# Designing an antibody against an HTH lysR-type domain

The target is an HTH lysR-type domain-containing protein from Phyllobacteriaceae.

Target sequence: MDMIEAMKVAVAVARHNSFSSASRDLRLSAASVSRIVADLEADLGVRLFNRTTRQINLTDAGMEFVQKSTCLLEELDLMRSAVRERHDTPAASSTSPA

Starting antibody Fv, numbered sequentially along each chain: VH: EVKLVESGGDLVKPGGSLKLSCAASGFTVSVYSMSWVRQTPDKRLEWVATIDVILGKIYYPDSVKGRFTISRDNAKNTLYLQIDSLKSEDTAIYFCARAIGGLAMLYWGQGTSVTVSS VL: DIVMTQSPATLSVTPGDRVSLSCRASQTVYTFLHWYQQKSHESPRLLIKFASTLLSGIPSRFSGSGSGSDFTLSINSVEPEDVGVYYCQNTLQWPVTFGGGTKLEIK

Modelled complex:
């Protein structure tokens, strides 16, 4: 399971409040989005989303997972950008990871 | 220190265009989600654009979609907002902001004023 | 769109008072709710993220509570420097939306 992809899918589903809208935004099939969420829930051993209405509802675990995933994805992006700047910047680097 | 400085606000007629700039210092603009938020004369805040680094996408509310374009120039460390087909309801102070948690606005510039009037 | 409704529109208090500002969402935003302060002639300042997490450098007299659709910003002993407008913000889903604000003023 690609955990980074799974985190992005969970965040997108929450932000669009819709599996179909998230699938269009991510340019994934609706089947792929559903499978990724199901695999993620199986891996974590908890449900992240309830589908008992026409709307999608986050569980308490889903709320925590989406909030923490957002923070982790930001940190990952910061790390990747810091590595690129040290190796691609023609001038002296202004930032380095501590 | 993190600093954001907006410029390019002006008085324009309906149907006109402006390009707003947000010069960033103390951080690299390309590594953070960046947003534009406007404050209308009645003091209400309205989000108008985001470059989201988490999902790698650009988002707009329906009120400005098709008329506003967010972009950035990484060499100049500057965020832009192109605002076209201006309407009187676009009159506002436009802030740029660096987001955290993807969407909460941690750092704000001082704002640049746009007035759309006949 | 998630509508954020703040009350009261204006709150007049005496220094030292404990005050509470209300924010209600038209549907659940869980804890994806943030609070801002805007002083006269300044840009907004993030006070609280995710309903209850106080930002570094914000005085401990500020606190946030609530989840779902009902949220409260509390100031346990108002100081004259707290004068300004307070906004809540939904970040659960697009579009991100702000409340109309509560103006805090000193009698």
């Amino acid at each position: 399971m690609d955990m980074i992809e799974a985190m992005k899918v969970a965040v997108a589903v929450a932000r669009h409040n819709s599996f179909s809208s998230a699938s269009r935004d991510l340019r994934l099939s609706a089947a792929s989005v559903s499978r990724i969420v199901a695999d993620l829930e199986a891996d974590l051993g908890v449900r992240l989303f309830n589908r008992t209405t026409r709307q999608i509802n986050l569980t308490d675990a889903g709320m925590e997972f989406v909030q923490k995933s957002t923070c982790l994805l930001e940190e990952l992006d910061l790390m990747r950008s810091a590595v690129r700047e040290r190796h691609d910047t023609p001038a002296a680097s202004s930032t380095s990871p501590a | 220190e993190v600093k954001l400085v907006e410029s390019g606000g002006d008085l324009v007629k309906p149907g006109g265009s402006l390009k707003l700039s947000c010069a960033a210092s103390g951080f690299t603009v390309s590594v953070y989600s960046m947003s534009w938020v406007r404050q209308t004369p009645d003091k209400r805040l309205e989000w108008v654009a985001t470059i989201d680094v988490i999902l790698g996408k650009i988002y707009y509310p329906d009120s400005v979609k098709g008329r506003f374009t967010i972009s950035r120039d990484n060499a100049k460390n500057t965020l832009y907002l192109q605002i076209d087909s201006l309407k009187s309801e676009d009159t506002a102070i436009y802030f740029c902001a660096r987001a955290i948690g993807g969407l909460a606005m941690l750092y704000w510039g001082q704002g640049t004023s746009v007035t759309v009037s006949s | 769109d998630i509508v954020m409704t703040q009350s009261p529109a204006t709150l007049s208090v005496t220094p030292g008072d404990r005050v509470s500002l209300s924010c209600r969402a038209s549907q659940t935003v869980y804890t994806f709710l943030h609070w801002y302060q805007q002083k006269s002639h300044e840009s907004p300042r993030l006070l609280i993220k995710f309903a209850s997490t106080l930002l570094s450098g914000i005085p401990s007299r500020f606190s946030g509570s609530g989840s779902g659709s009902d949220f409260t910003l509390s100031i346990n002993s108002v100081e004259p420097e707290d004068v300004g407008v307070y906004y809540c913000q939904n970040t659960l889903q697009w579009p991100v939306t702000f409340g109309g604000g509560t103006k805090l003023e000193i009698k």

All structures and effects on binding described here are computed predictions, and none is a measurement.

## Lysine in place of heavy Leu55, tryptophan in place of light Thr31, methionine in place of light Phe50

Heavy Leu55 rests against target Lys8 and Ala12. Light Thr31 touches target Met63 and hydrogen-bonds to Gln67, which light Phe50 also covers. Is this design an improvement over the starting antibody?

Prediction: No, it's a large step backward. No reliable bound arrangement emerges. Lysine may repel target Lys8, and tryptophan may crowd Met63, but the three effects cannot be separated.

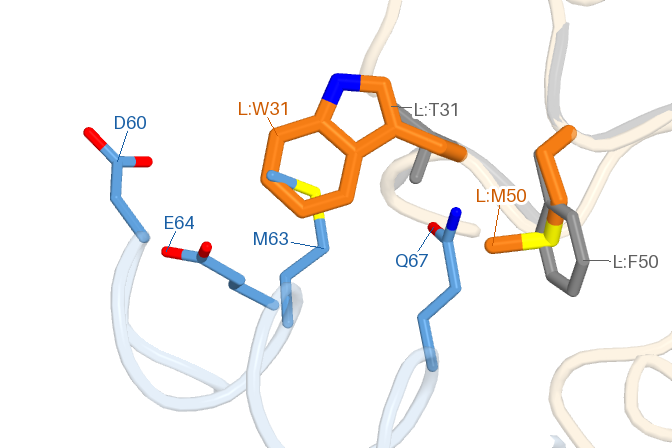
Light Trp31 and Met50, overlaid on the earlier pose near target Met63 and Gln67, with old side chains gray, new ones orange and target residues blue. Dashes in these pictures mark polar contacts in a single prediction; the text goes by what most predictions agree on, which may be fewer bonds.

## Arginine in place of heavy Thr28, tyrosine in place of heavy Leu103, leucine in place of light Phe50

Heavy Thr28 hydrogen-bonds to target Glu85, heavy Leu103 lies against target Arg15, and light Phe50 against target Gln67. With these replacements, is binding tightened or loosened?

Prediction: Loosened, by the look of it. Arg28 only grazes Glu85, while Leu50 still meets Gln67. Tyr103 hydrogen-bonds to Arg15, but that arginine loses its salt bridge to heavy Asp52 and its backbone bond to light Trp94. One new bond may be poor payment for two.

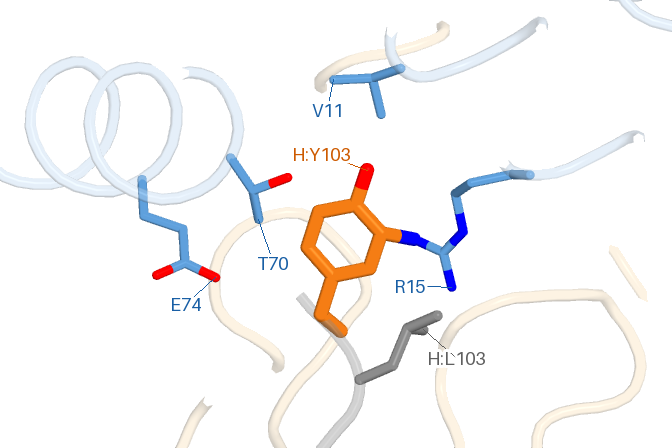
Tyrosine in place of heavy Leu103, beside target Arg15 and Glu74.

## Asparagine in place of heavy Ala99

Ala99, in CDR-H3, only brushes target Glu74. Is asparagine here likely to be harmful to binding?

Prediction: No, likely very beneficial, and this design becomes the running best. Asn99 has no lasting contact with the target, so contacts do not explain the gain. It might steady the loop whose Gly101 and Gly102 bond to Glu74.

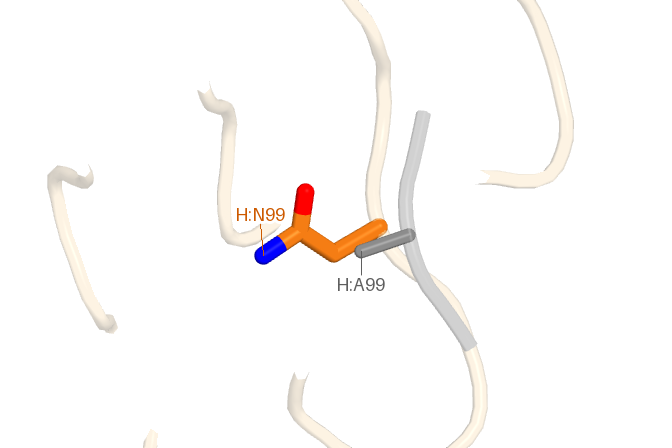
Asparagine in place of heavy Ala99, with no target residue near enough to draw.

## Glycine in place of heavy Leu103, glutamate in place of light Gln93

Both old residues lean on target Arg15, and Gln93 also reaches Asn17. Does this design improve on the running best?

Prediction: No, it's a long step backward, with no dependable binding pose. Glutamate might seem to suit an arginine, but glycine strips away a neighbouring side chain and makes the loop more flexible. Either replacement could be responsible.

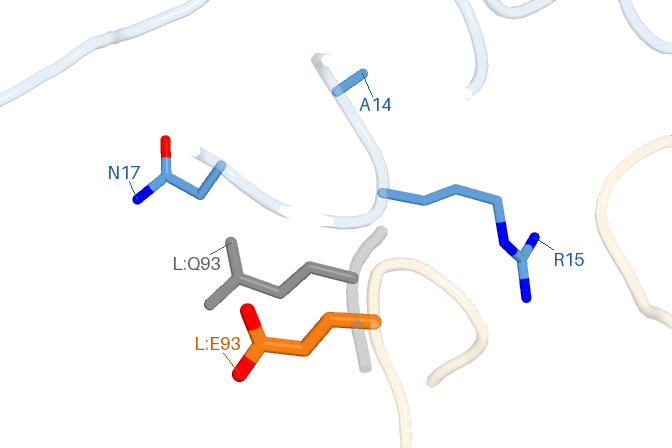
Glutamate in place of light Gln93, near target Ala14, Arg15 and Asn17.

## Arginine in place of heavy Ile100, alanine in place of heavy Leu103

Ile100 scarcely reaches target Glu74, while Leu103 lies along target Arg15. Do these replacements tighten or loosen binding?

Prediction: They appear to loosen it greatly. Arg100 forms salt bridges with target Glu74 and Glu75, but Ala103 hardly reaches Arg15. That arginine again loses its bonds to heavy Asp52 and light Trp94, and heavy Leu55 leaves target Lys8. Leucine may be what holds Arg15 in position.

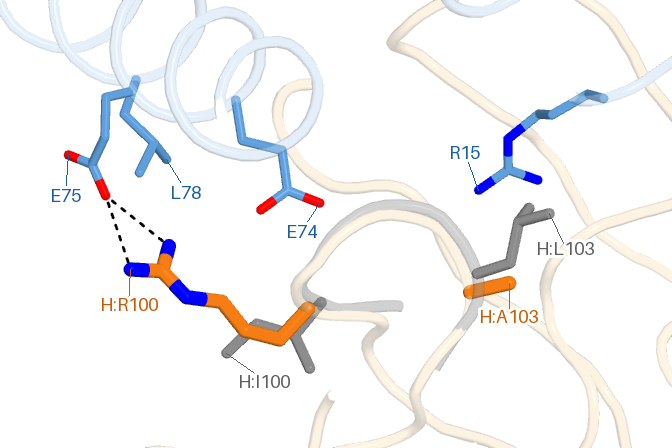
Heavy Arg100 and Ala103 in place of isoleucine and leucine, with target Arg15, Glu74 and Glu75.

## Arginine in place of heavy Val53 and Ile100, glutamate in place of light Thr53

Heavy Val53 grazes target Asp77, heavy Ile100 grazes target Glu74, and light Thr53 has no consistent partner. Are these replacements likely to harm binding?

Prediction: No, likely beneficial, and all three join Asn99 in the running best. Heavy Arg53 pairs with Asp77, Arg100 pairs with Glu74 and Glu75, and light Glu53 hydrogen-bonds to target Gln67, though heavy Ile54 loses touch with Glu74. Long, positive side chains plausibly suit this acidic helix, but the credit is shared. Arg100's presence here also points to Ala103 as the previous design's problem.

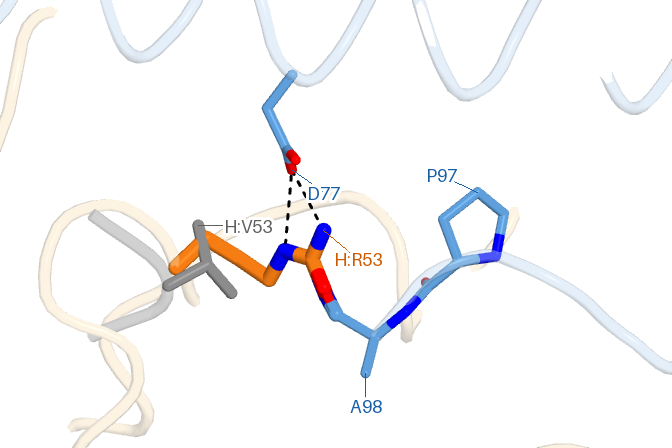
Arginine in place of heavy Val53, beside target Asp77.

## Phenylalanine in place of heavy Ser30

Ser30, in CDR-H1, makes no regular contact with the target. Is this design an improvement over the running best?

Prediction: No, it's on par, and serine stays. The ring finds no stable partner either, so its extra surface probably goes unused.

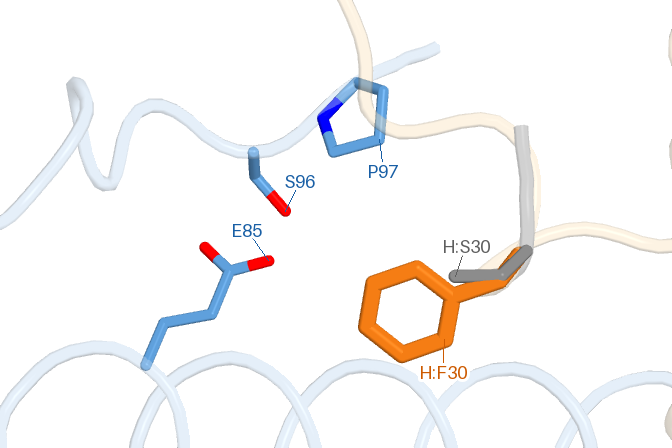
Phenylalanine in place of heavy Ser30, with target Glu85, Ser96 and Pro97.

## Threonine in place of heavy Ser30 and Lys57

Ser30 has no steady partner. Lys57 lies against target Asp25 and bonds to its backbone, but also sits near positively charged target Arg27. With two threonines, is binding tightened or loosened?

Prediction: Seemingly neither, so the running best stands. Thr30 remains unengaged, Thr57 only skims Asp25, and heavy Leu55 gains target Val11. Relief from repulsion may offset the lost bond.

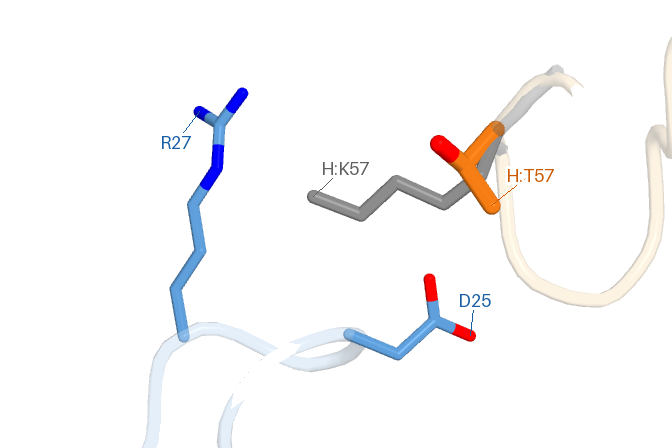
Threonine in place of heavy Lys57, near target Asp25 and Arg27.

## Threonine in place of heavy Val31, aspartate in place of heavy Asn99, isoleucine in place of light Phe32

Heavy Val31 meets target Ser81, and heavy Asn99 now lies just within reach of target Glu74. Light Phe32 covers target Val66 and Gln67. Is this combination likely to be harmful?

Prediction: Yes, likely very harmful. Thr31 keeps Ser81, but Ile32 falls out of contact and light Thr31 leaves target Met63. Asp99 puts negative charge near Glu74, which loses its bond to the heavy Gly102 backbone. Both repulsion and lost packing may contribute.

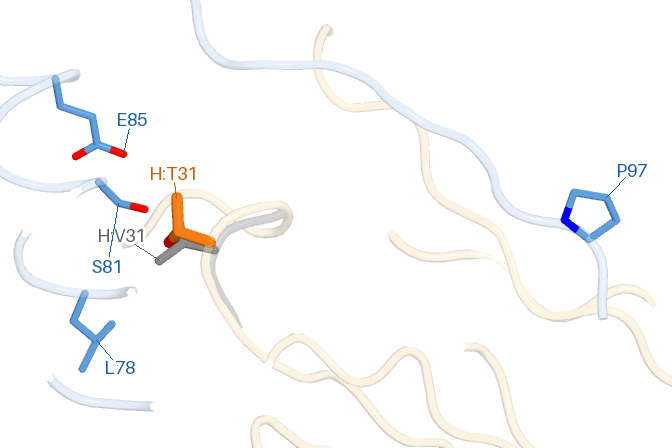
Threonine in place of heavy Val31, near target Leu78, Ser81 and Glu85.

## Isoleucine in place of light Tyr30

Tyr30, in CDR-L1, nestles against target Leu58 and Met63 and hydrogen-bonds to the Leu58 backbone. Does isoleucine improve on the running best?

Prediction: No, it's a major step backward. Ile30 retains only Met63, which light Thr31 no longer touches. This single replacement suggests that greasiness is insufficient: tyrosine's reach and hydroxyl appear to fasten the loop to the target's strand.

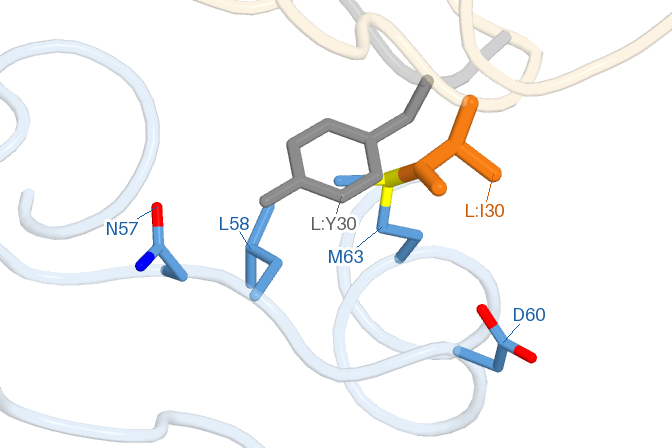
Isoleucine in place of light Tyr30, with target Asn57, Leu58 and Met63.

## Tryptophan in place of heavy Tyr32

Tyr32 rests on Leu78 of the target's helix. With tryptophan, is binding tightened or loosened?

Prediction: Seemingly neither, and tyrosine is kept. Trp32 covers the same leucine and adds no partner, so either ring seems adequate.

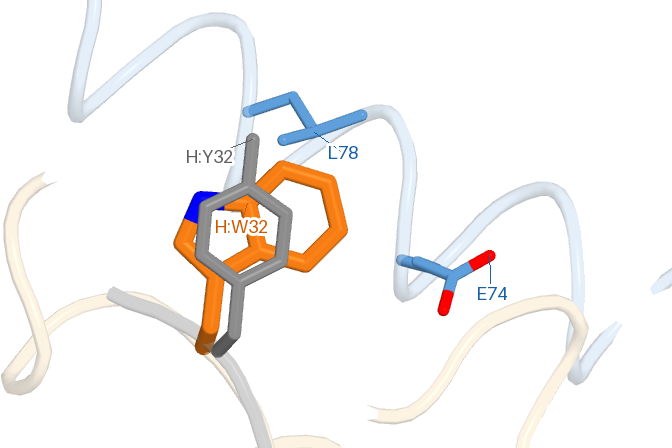
Tryptophan in place of heavy Tyr32, beside target Glu74 and Leu78.

## Arginine in place of heavy Tyr59, serine in place of light Phe32

Heavy Tyr59 lies against target Asp25 and hydrogen-bonds to it, while light Phe32 covers target Val66 and Gln67. Are these replacements likely to hurt binding?

Prediction: Yes, likely harmful. Arg59 gains a salt bridge to Asp25 and a hydrogen bond to target His16. Ser32, however, only brushes target Met63, and light Thr31 loses that residue. The missing ring probably outweighs the polar gains, though neither replacement is tried alone.

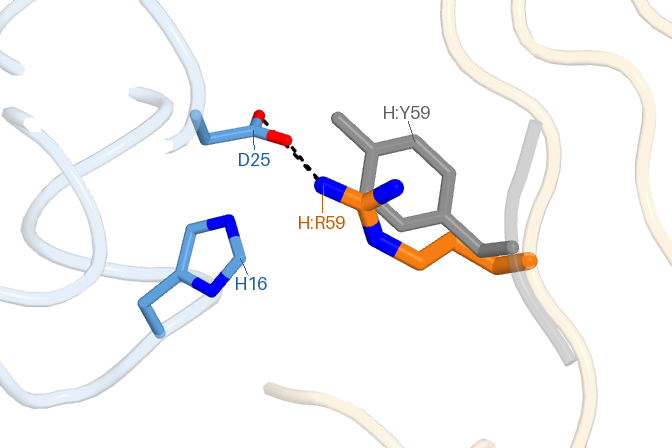
Arginine in place of heavy Tyr59, with target His16 and Asp25.

## Serine in place of heavy Ile54

Ile54, in CDR-H2, sits against target Thr70 and Leu73. Is this design an improvement over the running best?

Prediction: No, it's a step backward. Ser54 merely grazes target Asp77, and the antibody shifts. The light Thr91 backbone gains a bond to target Arg15, but heavy Asp52 loses its salt bridge, and heavy Leu55 leaves target Lys8 and Ala12. Isoleucine's nonpolar bulk seems to seat the whole loop.

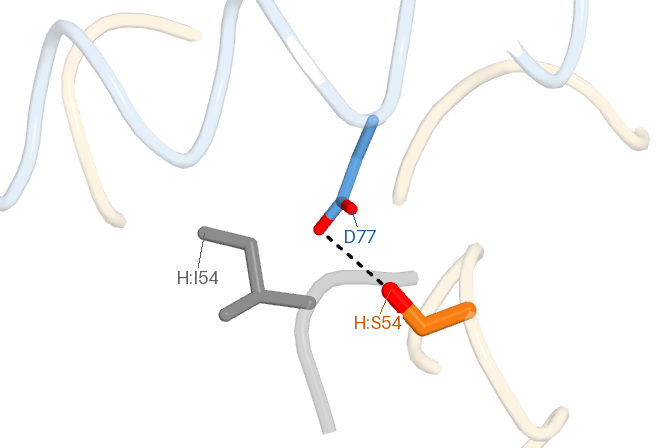
Serine in place of heavy Ile54 near target Asp77, with the old binder overlaid on the new pose.

## Glutamine in place of light Phe50

Phe50, in CDR-L2, now touches both Gln67 and Cys71 of the target. Does glutamine tighten or loosen binding?

Prediction: Apparently neither, so phenylalanine stays. Gln50 keeps Gln67 but gives up Cys71, while heavy Ile54 regains target Glu74. A ring seems optional here.

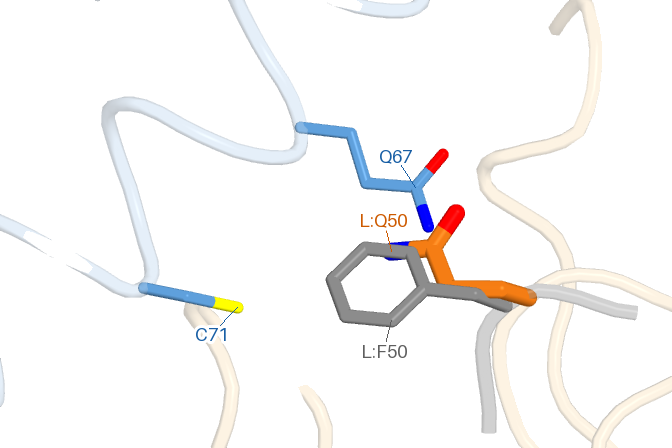
Glutamine in place of light Phe50, beside target Gln67 and Cys71.

## Aspartate in place of heavy Asn99, tyrosine in place of light Phe32

Heavy Asn99 sits at the fringe of target Glu74, and light Phe32 lies over target Val66 and Gln67. Is this pair likely to be harmful?

Prediction: Yes, likely very harmful. Tyr32 bonds to the backbone of target Met63 and Gln67, but light Thr31 loses its Gln67 bond and light Phe50 leaves target Cys71. Asp99 hardly touches Glu74, yet the heavy Gly102 bond to it disappears, as in the earlier Asp99 design. That repetition casts suspicion on aspartate without clearing tyrosine.

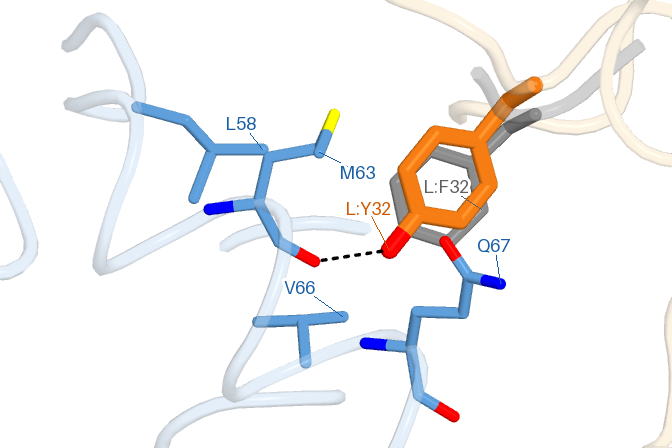
Tyrosine in place of light Phe32, among target Leu58, Met63, Val66 and Gln67.

## Lysine in place of heavy Leu103, phenylalanine in place of light Leu92

Heavy Leu103 flanks target Arg15, and light Leu92 lightly touches target Ala14, Arg15 and Leu58. Does this design improve on the running best?

Prediction: No, it's a big step backward. Phe92 settles against Ala14 and Leu58, but Lys103 makes only glancing contact with Arg15 and target Glu74. Light Trp94 loses its backbone bond to Arg15, and heavy Ile54 and Leu55 lose target Thr70 and Lys8 respectively. Losing leucine may unsettle Arg15 again, and the new ring may add crowding.

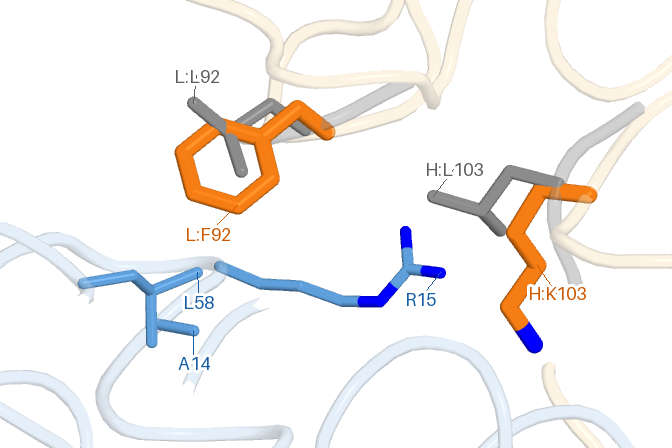
Light Phe92 and heavy Lys103 in place of leucines, near target Ala14, Arg15 and Leu58.

## Alanine in place of heavy Lys57, serine in place of light Leu92

Heavy Lys57 bonds to the backbone of target Asp25, close to the like charge of target Arg27. Light Leu92 skims target Ala14, Arg15 and Leu58. With these replacements, is binding tightened or loosened?

Prediction: Tightened, by the look of it, and both enter the running best. The small side chains hardly touch the target, but heavy Leu55 gains target Val11 and light Phe32 gains Leu58. Less repulsion and more room may help. Since Thr57 also removed the charge without a net benefit, Ser92 may matter, though it is not tested alone.

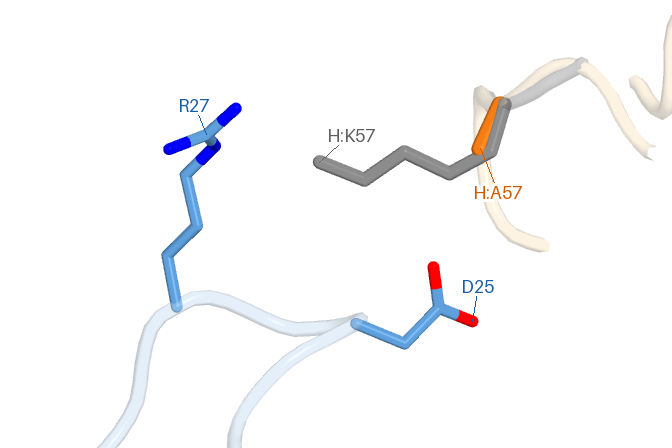
Alanine in place of heavy Lys57, near target Asp25 and Arg27.

## What this target wants from a binder

The best design carries heavy Arg53, Ala57, Asn99 and Arg100 with light Ser92 and Glu53. It has a confidently modelled interface and is predicted to bind far better than the starting antibody.

Final sequence: VH: EVKLVESGGDLVKPGGSLKLSCAASGFTVSVYSMSWVRQTPDKRLEWVATIDRILGAIYYPDSVKGRFTISRDNAKNTLYLQIDSLKSEDTAIYFCARNRGGLAMLYWGQGTSVTVSS VL: DIVMTQSPATLSVTPGDRVSLSCRASQTVYTFLHWYQQKSHESPRLLIKFASELLSGIPSRFSGSGSGSDFTLSINSVEPEDVGVYYCQNTSQWPVTFGGGTKLEIK

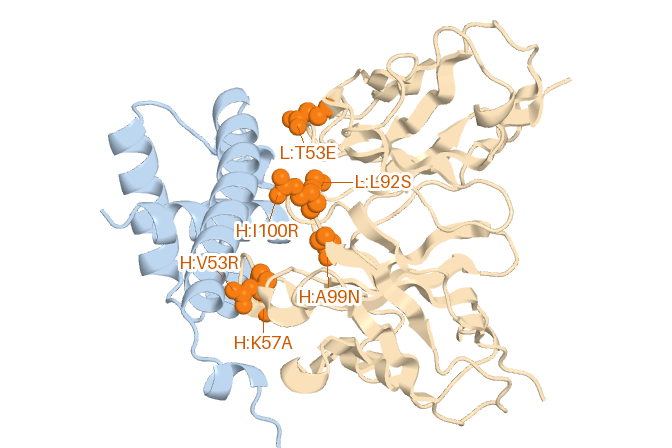
The final complex, with the target pale blue, the binder pale orange and side chains that differ from the start as orange spheres.

The predictions favor keeping target Arg15 enclosed by heavy Asp52's negative charge, heavy Leu103's nonpolar side chain and light Trp94's backbone bond. Along the acidic helix, they favor arginines at heavy 53 and 100 facing target Asp77, Glu74 and Glu75, with neutral asparagine at heavy 99 and the glycine backbone bonds to Glu74 intact.

They also favor nonpolar heavy Ile54 and Leu55 against the target's helices, and light Tyr30 and Phe32 over the patch from target Leu58 to Gln67, with light Thr31 and Glu53 bonding to Gln67. Small residues at heavy 57 and light 92 do well together, while heavy 30, heavy 32 and light 50 tolerate the single replacements tried.

The predictions argue against shrinking heavy Ile54 or light Tyr30. Every design that replaces heavy Leu103 or light Phe32, or puts aspartate at heavy 99, also fares worse, though always alongside other replacements. Here, a new bond seldom appears to repay the loss of established contacts.